# Shaping a minibinder for a bacterial STAS domain protein

The target is a bacterial STAS domain-containing protein: MKVPILKQGNVLIATVQSVLSDQDFLTLQQDLSQQVNKYRAHGVVIDITELDVMDSFSTRTLRNIANILKLRGAETIIVGMQPDVAFAMVQLGLTLPNVKTARDLEEGLALLHGTH

The starting design is a 77-residue minibinder: SNDARVAKLEKIFDKAANDPEAFEEFKKGLKAKLPGLMKKRGFSSEQQDEFVRKLVEAAKNEPEGAAQIALTLLQLA

Predicted starting complex, target first:
Amino acid sequence: MKVPILKQGNVLIATVQSVLSDQDFLTLQQDLSQQVNKYRAHGVVIDITELDVMDSFSTRTLRNIANILKLRGAETIIVGMQPDVAFAMVQLGLTLPNVKTARDLEEGLALLHGTH
Amino acid sequence: SNDARVAKLEKIFDKAANDPEAFEEFKKGLKAKLPGLMKKRGFSSEQQDEFVRKLVEAAKNEPEGAAQIALTLLQLA
């Protein structure tokens, strides 16, 4: 399953569906890395509103995405994190360092304006 | 601002990790602010205490990340 990526100005917006395999997350990493370079994006918003399950692999892969994109000059914002996802991350002892969070896309885009 | 709130939470986590009295104050404050979310998920008092311990423990290694998660939960409450 391929994650849709929308370009809006100098920002990429990825909309994560409710169920992604480990391979889908790795494909997302590759796609975002390629498109950040292609469009010289300075920010990426990853919308996980539909994501209701996270495990150690998905959390670590999102961390890797944010780290790779930052090395390529793009800040990553996660939006739409459900409470059950946040609780699960704490139970796993995992967080998303170098990633800011926001309630929704509008707020996430506003945070990126402060990181130019 | 969110950056100021994150920095404040990092300071609270550091104090809670090193001072049992500060830990209890943080736990009390969090449980007062998140009752809807935790009650909806069926958290017992013991489960709420364990969640706070795990959050503070996560903050020892990744203070900014733990603060972002805490802020996210507080904004959803």

The site on the target includes a helix carrying Pro83, Asp84, Ala86, Phe87 and Val90, flanked by loops holding Met81 and the stretch from Gly93 to Arg103. All structures and outcomes here are computed, and none has been tested experimentally.

Each trial mutates the binder and is compared with the parent sequence, meaning the best design so far.

## The target's helical face and flanking loops

Trial 1. Is a variant with aspartate 3 to proline, phenylalanine 43 to arginine and leucine 73 to phenylalanine worth synthesizing?

Prediction: No, it probably binds worse. Pro3 loses the salt bridge to target Lys100, while Arg43 puts a charge against target Phe87. Phe73 trades target Pro83 for Val90. Any of these could contribute, and the parent sequence stays.

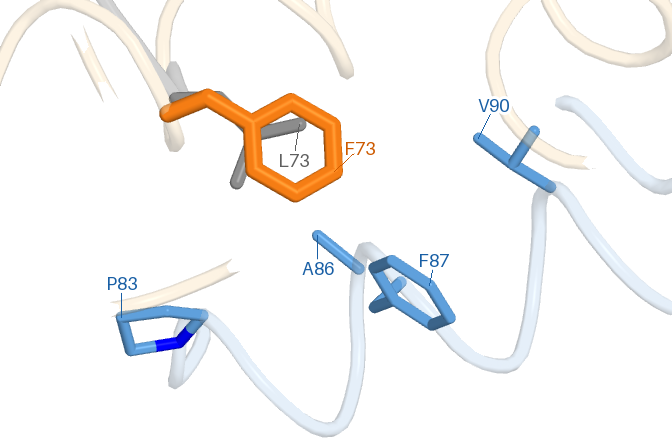
Leucine 73 to phenylalanine, with the old side chain gray, the new one orange and target Pro83, Ala86, Phe87 and Val90 blue. In every panel, a dashed line is a polar contact in that particular model; the text follows the consensus of the predictions, so the two can differ.

Trial 2. What is the computed verdict on leucine 73 to isoleucine: tighter, looser or the same?

Prediction: Looser. This helix 4 residue keeps target Ala86 and Phe87 but no longer reaches Pro83. Isoleucine branches closer to the backbone, so shape probably matters here as well as hydrophobicity. Leucine stays.

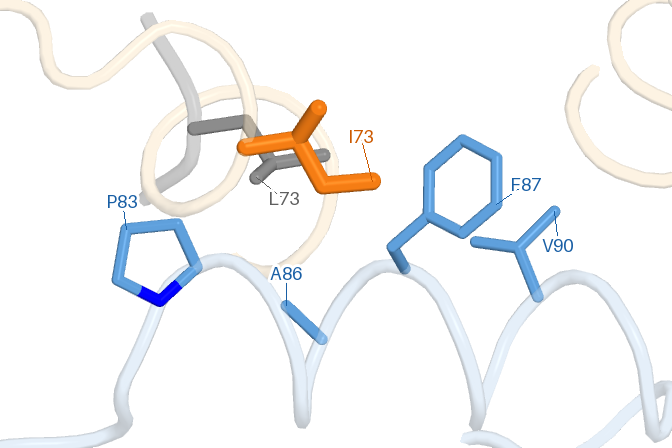
Leucine 73 to isoleucine beside target Pro83, Ala86, Phe87 and Val90.

Trial 3. Are glutamate 62 to aspartate, glutamine 68 to arginine and leucine 76 to histidine predicted to improve or worsen binding?

Prediction: They improve it, giving a new parent sequence. The shorter Asp62, in a binder loop, nestles against target Thr95 and keeps a hydrogen bond to it, but loses the salt bridge to target Arg63. Arg68 stays against target Lys100 without glutamine's hydrogen bonds to target Thr101, and His76 still meets target Pro83. With polar contacts lost, the gain has no obvious explanation.

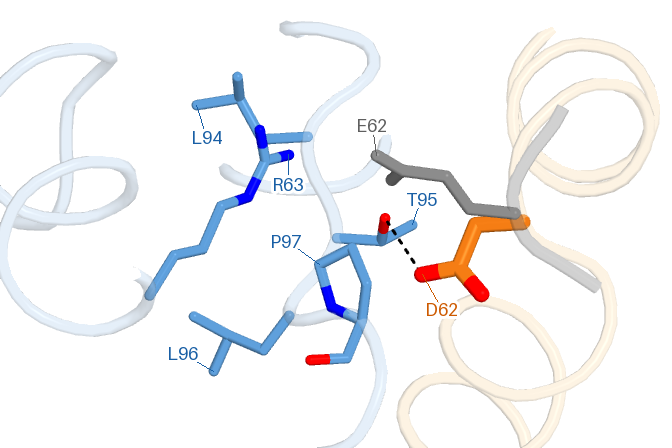
Glutamate 62 to aspartate near target Arg63, Thr95 and Pro97.

Trial 4. Is threonine 72 to valine expected to strengthen, weaken or preserve binding?

Prediction: It preserves it, by this estimate. Swapping a hydroxyl for a methyl on helix 4 keeps target Met81 and adds Ala86, while binder Gln75 leaves target Arg103. These changes may offset each other, and the parent sequence stays.

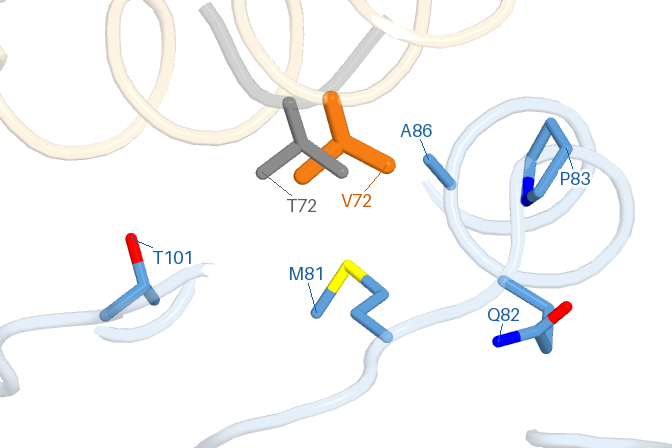
Threonine 72 to valine near target Met81, Ala86 and Thr101.

## Around target Phe87 and Val90

Trial 5. Is it worth making leucine 37 to tyrosine, arginine 41 to tryptophan and isoleucine 69 to methionine together?

Prediction: No, binding is probably far worse. The binder shifts on the target. Tyr37 moves from target Pro83 and Phe87 to Thr95, Trp41 loses the salt bridge to target Asp84, and Met69 lands on target Phe87, Val90 and Gln91. The added bulk may not fit the original arrangement, and the set is dropped.

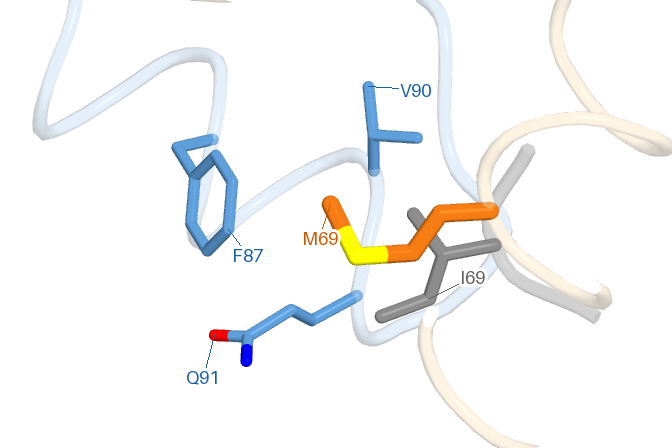
Isoleucine 69 to methionine near target Phe87, Val90 and Gln91, with the old binder laid onto the new pose.

Trial 6. Does leucine 55 to glutamate give tighter, looser or unchanged modelled binding?

Prediction: Much looser. Both side chains reach from helix 3 to target Val90, but valine offers a carboxylate nothing in return for the water it sheds. Burying that charge is the likely cost, and leucine stays.

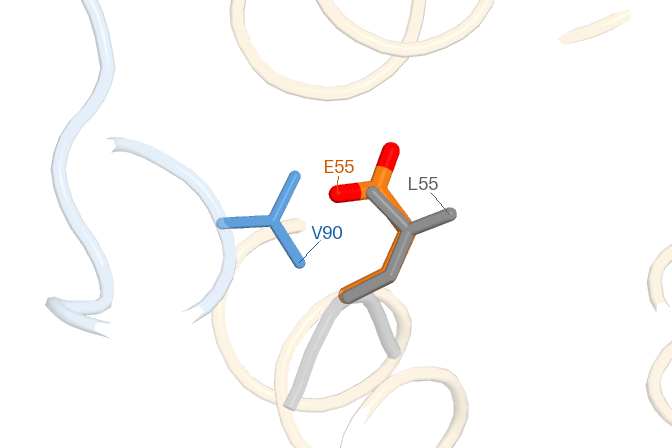
Leucine 55 to glutamate beside target Val90.

Trial 7. Do methionine 38 to phenylalanine, alanine 58 to leucine and threonine 72 to valine improve or worsen predicted binding?

Prediction: They improve it, and all three join the parent sequence. Where Ala58 only grazes target Thr95, Leu58 extends from helix 3 across target Val90, Gly93, Leu94 and Thr95. Phe38 replaces a flexible chain with a ring against target Phe87, and Val72 again adds target Ala86. Since Val72 alone looks neutral, the gain probably comes from the other mutations or from the combination.

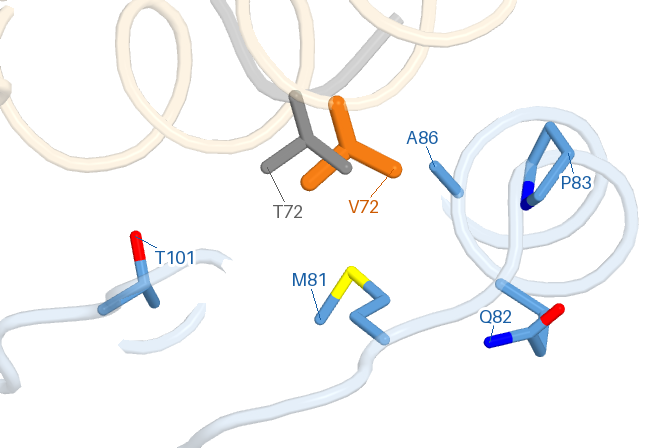
Threonine 72 to valine among target Met81, Pro83, Ala86 and Thr101.

Trial 8. What is the estimate for phenylalanine 43 to glutamine, phenylalanine 51 to histidine and alanine 66 to methionine?

Prediction: Binding weakens greatly, and the variant cannot be placed reliably on the target. In the parent sequence, which stays, both phenylalanines lie against target Phe87 and Ala66 brushes target Thr95. Lost hydrophobic cover or crowding by methionine could be responsible.

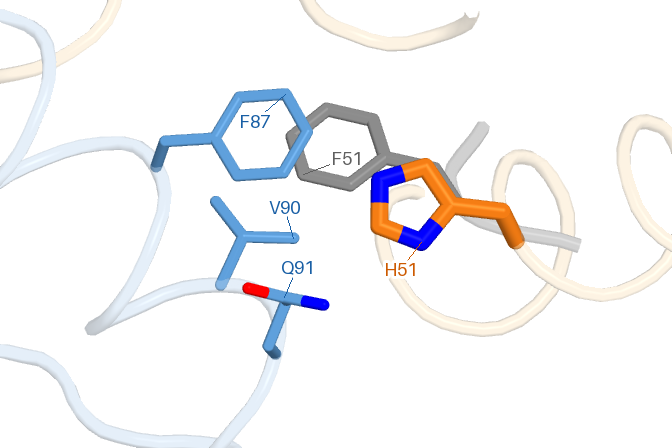
Phenylalanine 51 to histidine near target Phe87, Val90 and Gln91, with the variant laid onto the parent's pose.

## The polar rim and neighboring packing

Trial 9. Do glutamate 25 to lysine, aspartate 62 to asparagine and arginine 68 to glutamate merit synthesis?

Prediction: No, this variant probably binds worse. Binder position 25 has no lasting target contact either way. Asn62 keeps its hydrogen bond to target Thr95 but loses Pro97, while Glu68 gains hydrogen bonds to target Thr101. Every mutation alters charge, so electrostatics may be involved. None is kept.

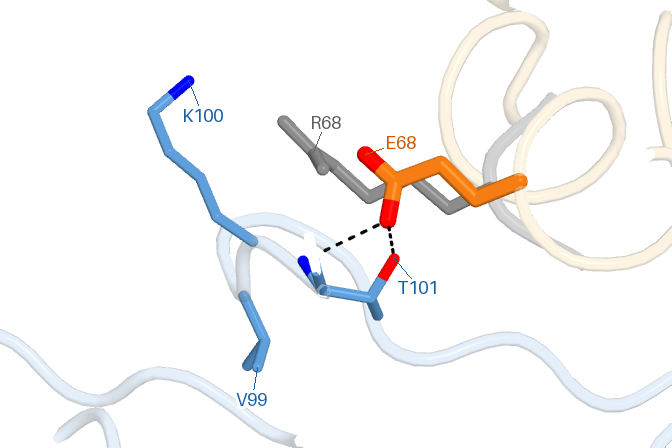
Arginine 68 to glutamate beside target Val99, Lys100 and Thr101.

Trial 10. What is the computed verdict on arginine 41 to serine, aspartate 62 to glutamate and arginine 68 to glutamine?

Prediction: About the same, so the parent sequence stays. Ser41 replaces the salt bridge to target Asp84 with a hydrogen bond. Glu62 loses target Pro97, and Gln68 gains hydrogen bonds to target Thr101. Gains and losses may balance.

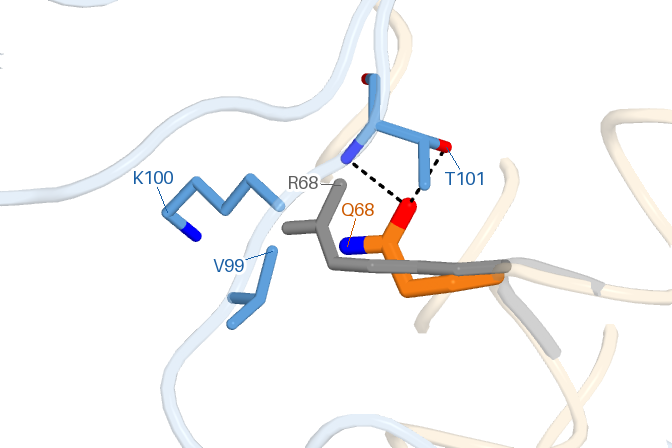
Arginine 68 to glutamine beside target Val99, Lys100 and Thr101.

Trial 11. Should we expect arginine 41 to aspartate, phenylalanine 43 to valine and phenylalanine 51 to asparagine to improve or worsen binding?

Prediction: They worsen it greatly and are discarded. Asp41 and Val43 both disengage from target Phe87, and the salt bridge to target Asp84 goes. Asn51 still touches target Phe87 and hydrogen bonds to Gln91, but loses Val90. That bond seems a poor substitute for broad aromatic packing.

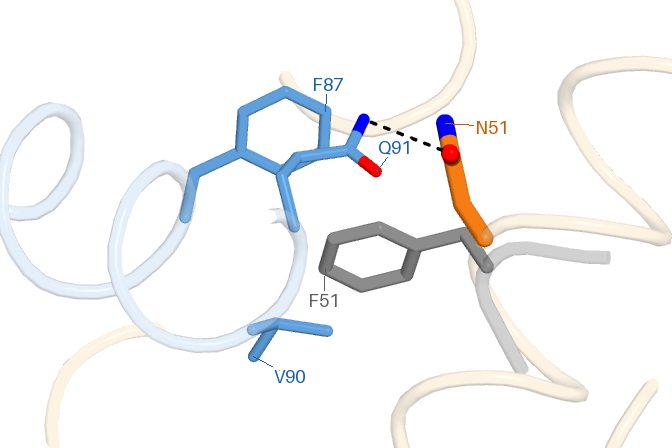
Phenylalanine 51 to asparagine near target Phe87, Val90 and Gln91.

Trial 12. Does leucine 37 to isoleucine strengthen, weaken or preserve modelled binding?

Prediction: It preserves it, and the parent sequence is unchanged. Either isomer reaches from helix 2 to target Pro83 and Phe87. Unlike at binder position 73, the swap costs no contact, which may be why it is tolerated.

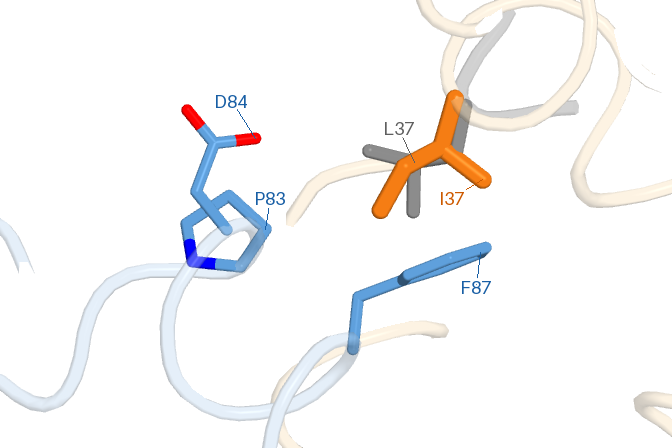
Leucine 37 to isoleucine near target Pro83, Asp84 and Phe87.

## The binder's helices and the target's long loop

Trial 13. Is phenylalanine 13 to leucine worth synthesizing?

Prediction: Yes, it likely binds better, and it enters the parent sequence. Neither side chain on helix 1 makes a steady target contact. Elsewhere, binder Gln75 regains target Arg103, while some contacts with target Asp84 and Gln91 disappear. The binder's helices may settle differently, but the contacts do not establish a cause.

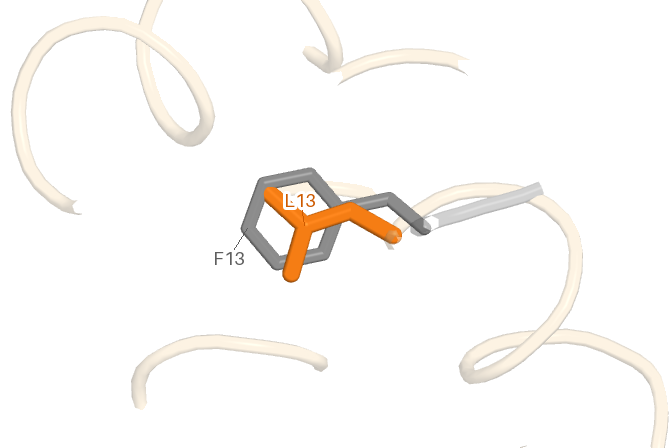
Phenylalanine 13 to leucine, with no target residue close enough to draw.

Trial 14. Is computed binding tighter, looser or the same with lysine 54 to leucine, glycine 65 to tyrosine and glutamine 75 to serine?

Prediction: Far looser, with no trustworthy binding arrangement. In the parent sequence, which stays, Lys54 skims target Val90 and Gln91, Gly65 lies just against target Thr95, and Gln75 contacts target Arg103. Tyrosine may lack room where glycine fits, though its effect is not isolated.

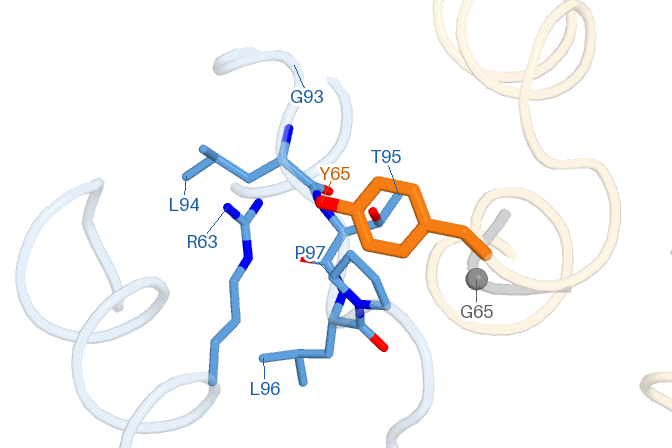
Glycine 65 to tyrosine near target Arg63 and Gly93 through Pro97, with the variant laid onto the parent's pose.

Trial 15. Does arginine 68 to glutamate alone improve or worsen predicted binding?

Prediction: It worsens it, so arginine stays. Both residues rest against target Lys100 and Thr101 and hydrogen bond to the latter, and the variant even gains salt bridges elsewhere. The contacts do not explain the loss, although it agrees with trial 9.

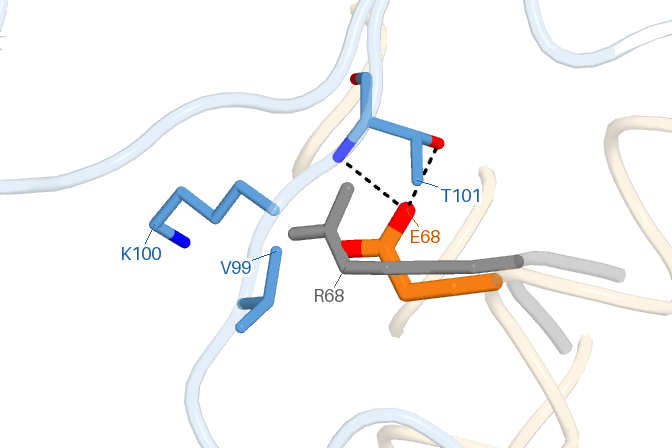
Arginine 68 to glutamate next to target Val99, Lys100 and Thr101.

Trial 16. What is the estimate for phenylalanine 51 to isoleucine, aspartate 62 to tyrosine and arginine 68 to leucine?

Prediction: Binding weakens sharply, and the set is dropped. Ile51 keeps target Phe87 but loses Val90. Tyr62 gives up the hydrogen bond to target Thr95, and Leu68 those to target Thr101. The binder plausibly suffers from losing helix packing and loop anchors together.

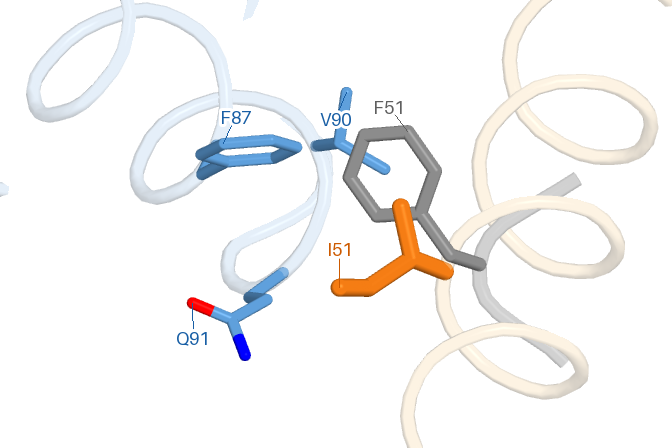
Phenylalanine 51 to isoleucine near target Phe87, Val90 and Gln91.

## Beside target Met81

Trial 17. Is a variant with arginine 41 to alanine, alanine 67 to valine and valine 72 to phenylalanine worth making?

Prediction: No, it probably binds far worse. Ala41 loses the salt bridge to target Asp84, and binder position 67 remains without a steady contact. Phe72 adds target Gln82 and Pro83, while binder Arg68 loses part of its hold on target Thr101. The parent sequence stays.

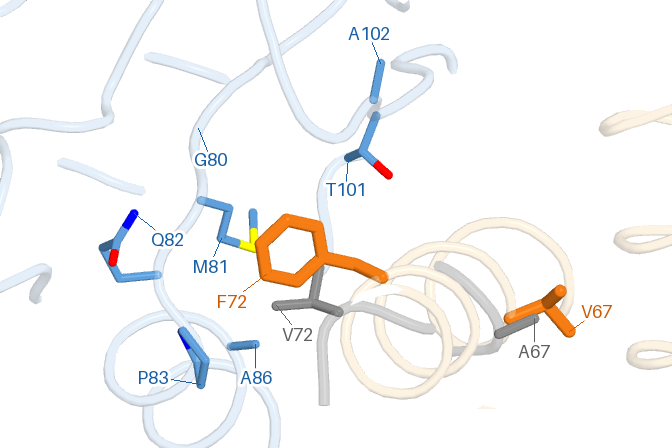
Valine 72 to phenylalanine and alanine 67 to valine, with target Met81, Gln82, Pro83, Ala86 and Thr101.

Trial 18. What is the computed verdict on valine 72 to phenylalanine alone: tighter, looser or the same?

Prediction: Much looser, so valine stays. The ring again touches more of the target, but binder Arg68 loses a hydrogen bond to target Thr101 and binder Ile69 leaves target Ala86. Since threonine and valine both fit, phenylalanine is probably too large and wedges its neighbors away.

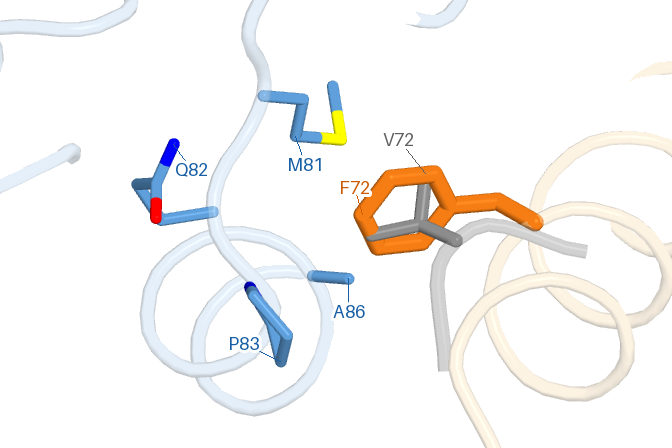
Valine 72 to phenylalanine against target Met81, Gln82, Pro83 and Ala86.

## The whole interface

The best design comes from trial 13 and is predicted to bind far better than the start. It carries Leu13, Phe38, Leu58, Asp62, Arg68, Val72 and His76: SNDARVAKLEKILDKAANDPEAFEEFKKGLKAKLPGLFKKRGFSSEQQDEFVRKLVELAKNDPEGAARIALVLLQHA

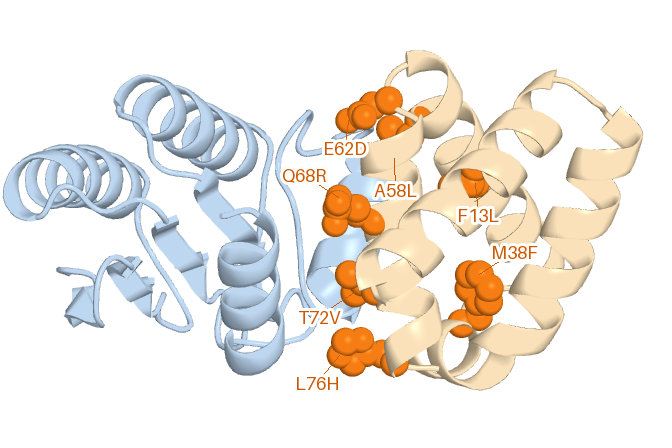
The final complex, with the target pale blue, the binder pale orange and side chains that differ from the start as orange spheres.

The predictions favor hydrophobic cover over target Phe87 and Val90, supplied by binder Phe38, Phe43 and Phe51 with Leu37, Leu55, Leu58 and Leu73, and by Ile69 alongside. Single mutations support a nonpolar residue at 55, leucine over isoleucine at 73, and either isomer at 37. Evidence for the aromatic rings comes only from combined mutations.

At the rim, the predictions favor polar partners: binder position 62 for target Thr95, position 41 for target Asp84, and arginine or perhaps glutamine at 68 for target Thr101. Binder position 72 suits a compact side chain such as valine or threonine, and Leu13 suggests that residues outside the interface also matter.

They argue against glutamate at binder position 55 or 68, a bulky ring at 72 and, less certainly, bulk at 65 or stripping the aromatics around target Phe87. For this target, fit and chemistry appear to count for more than simply adding contacts.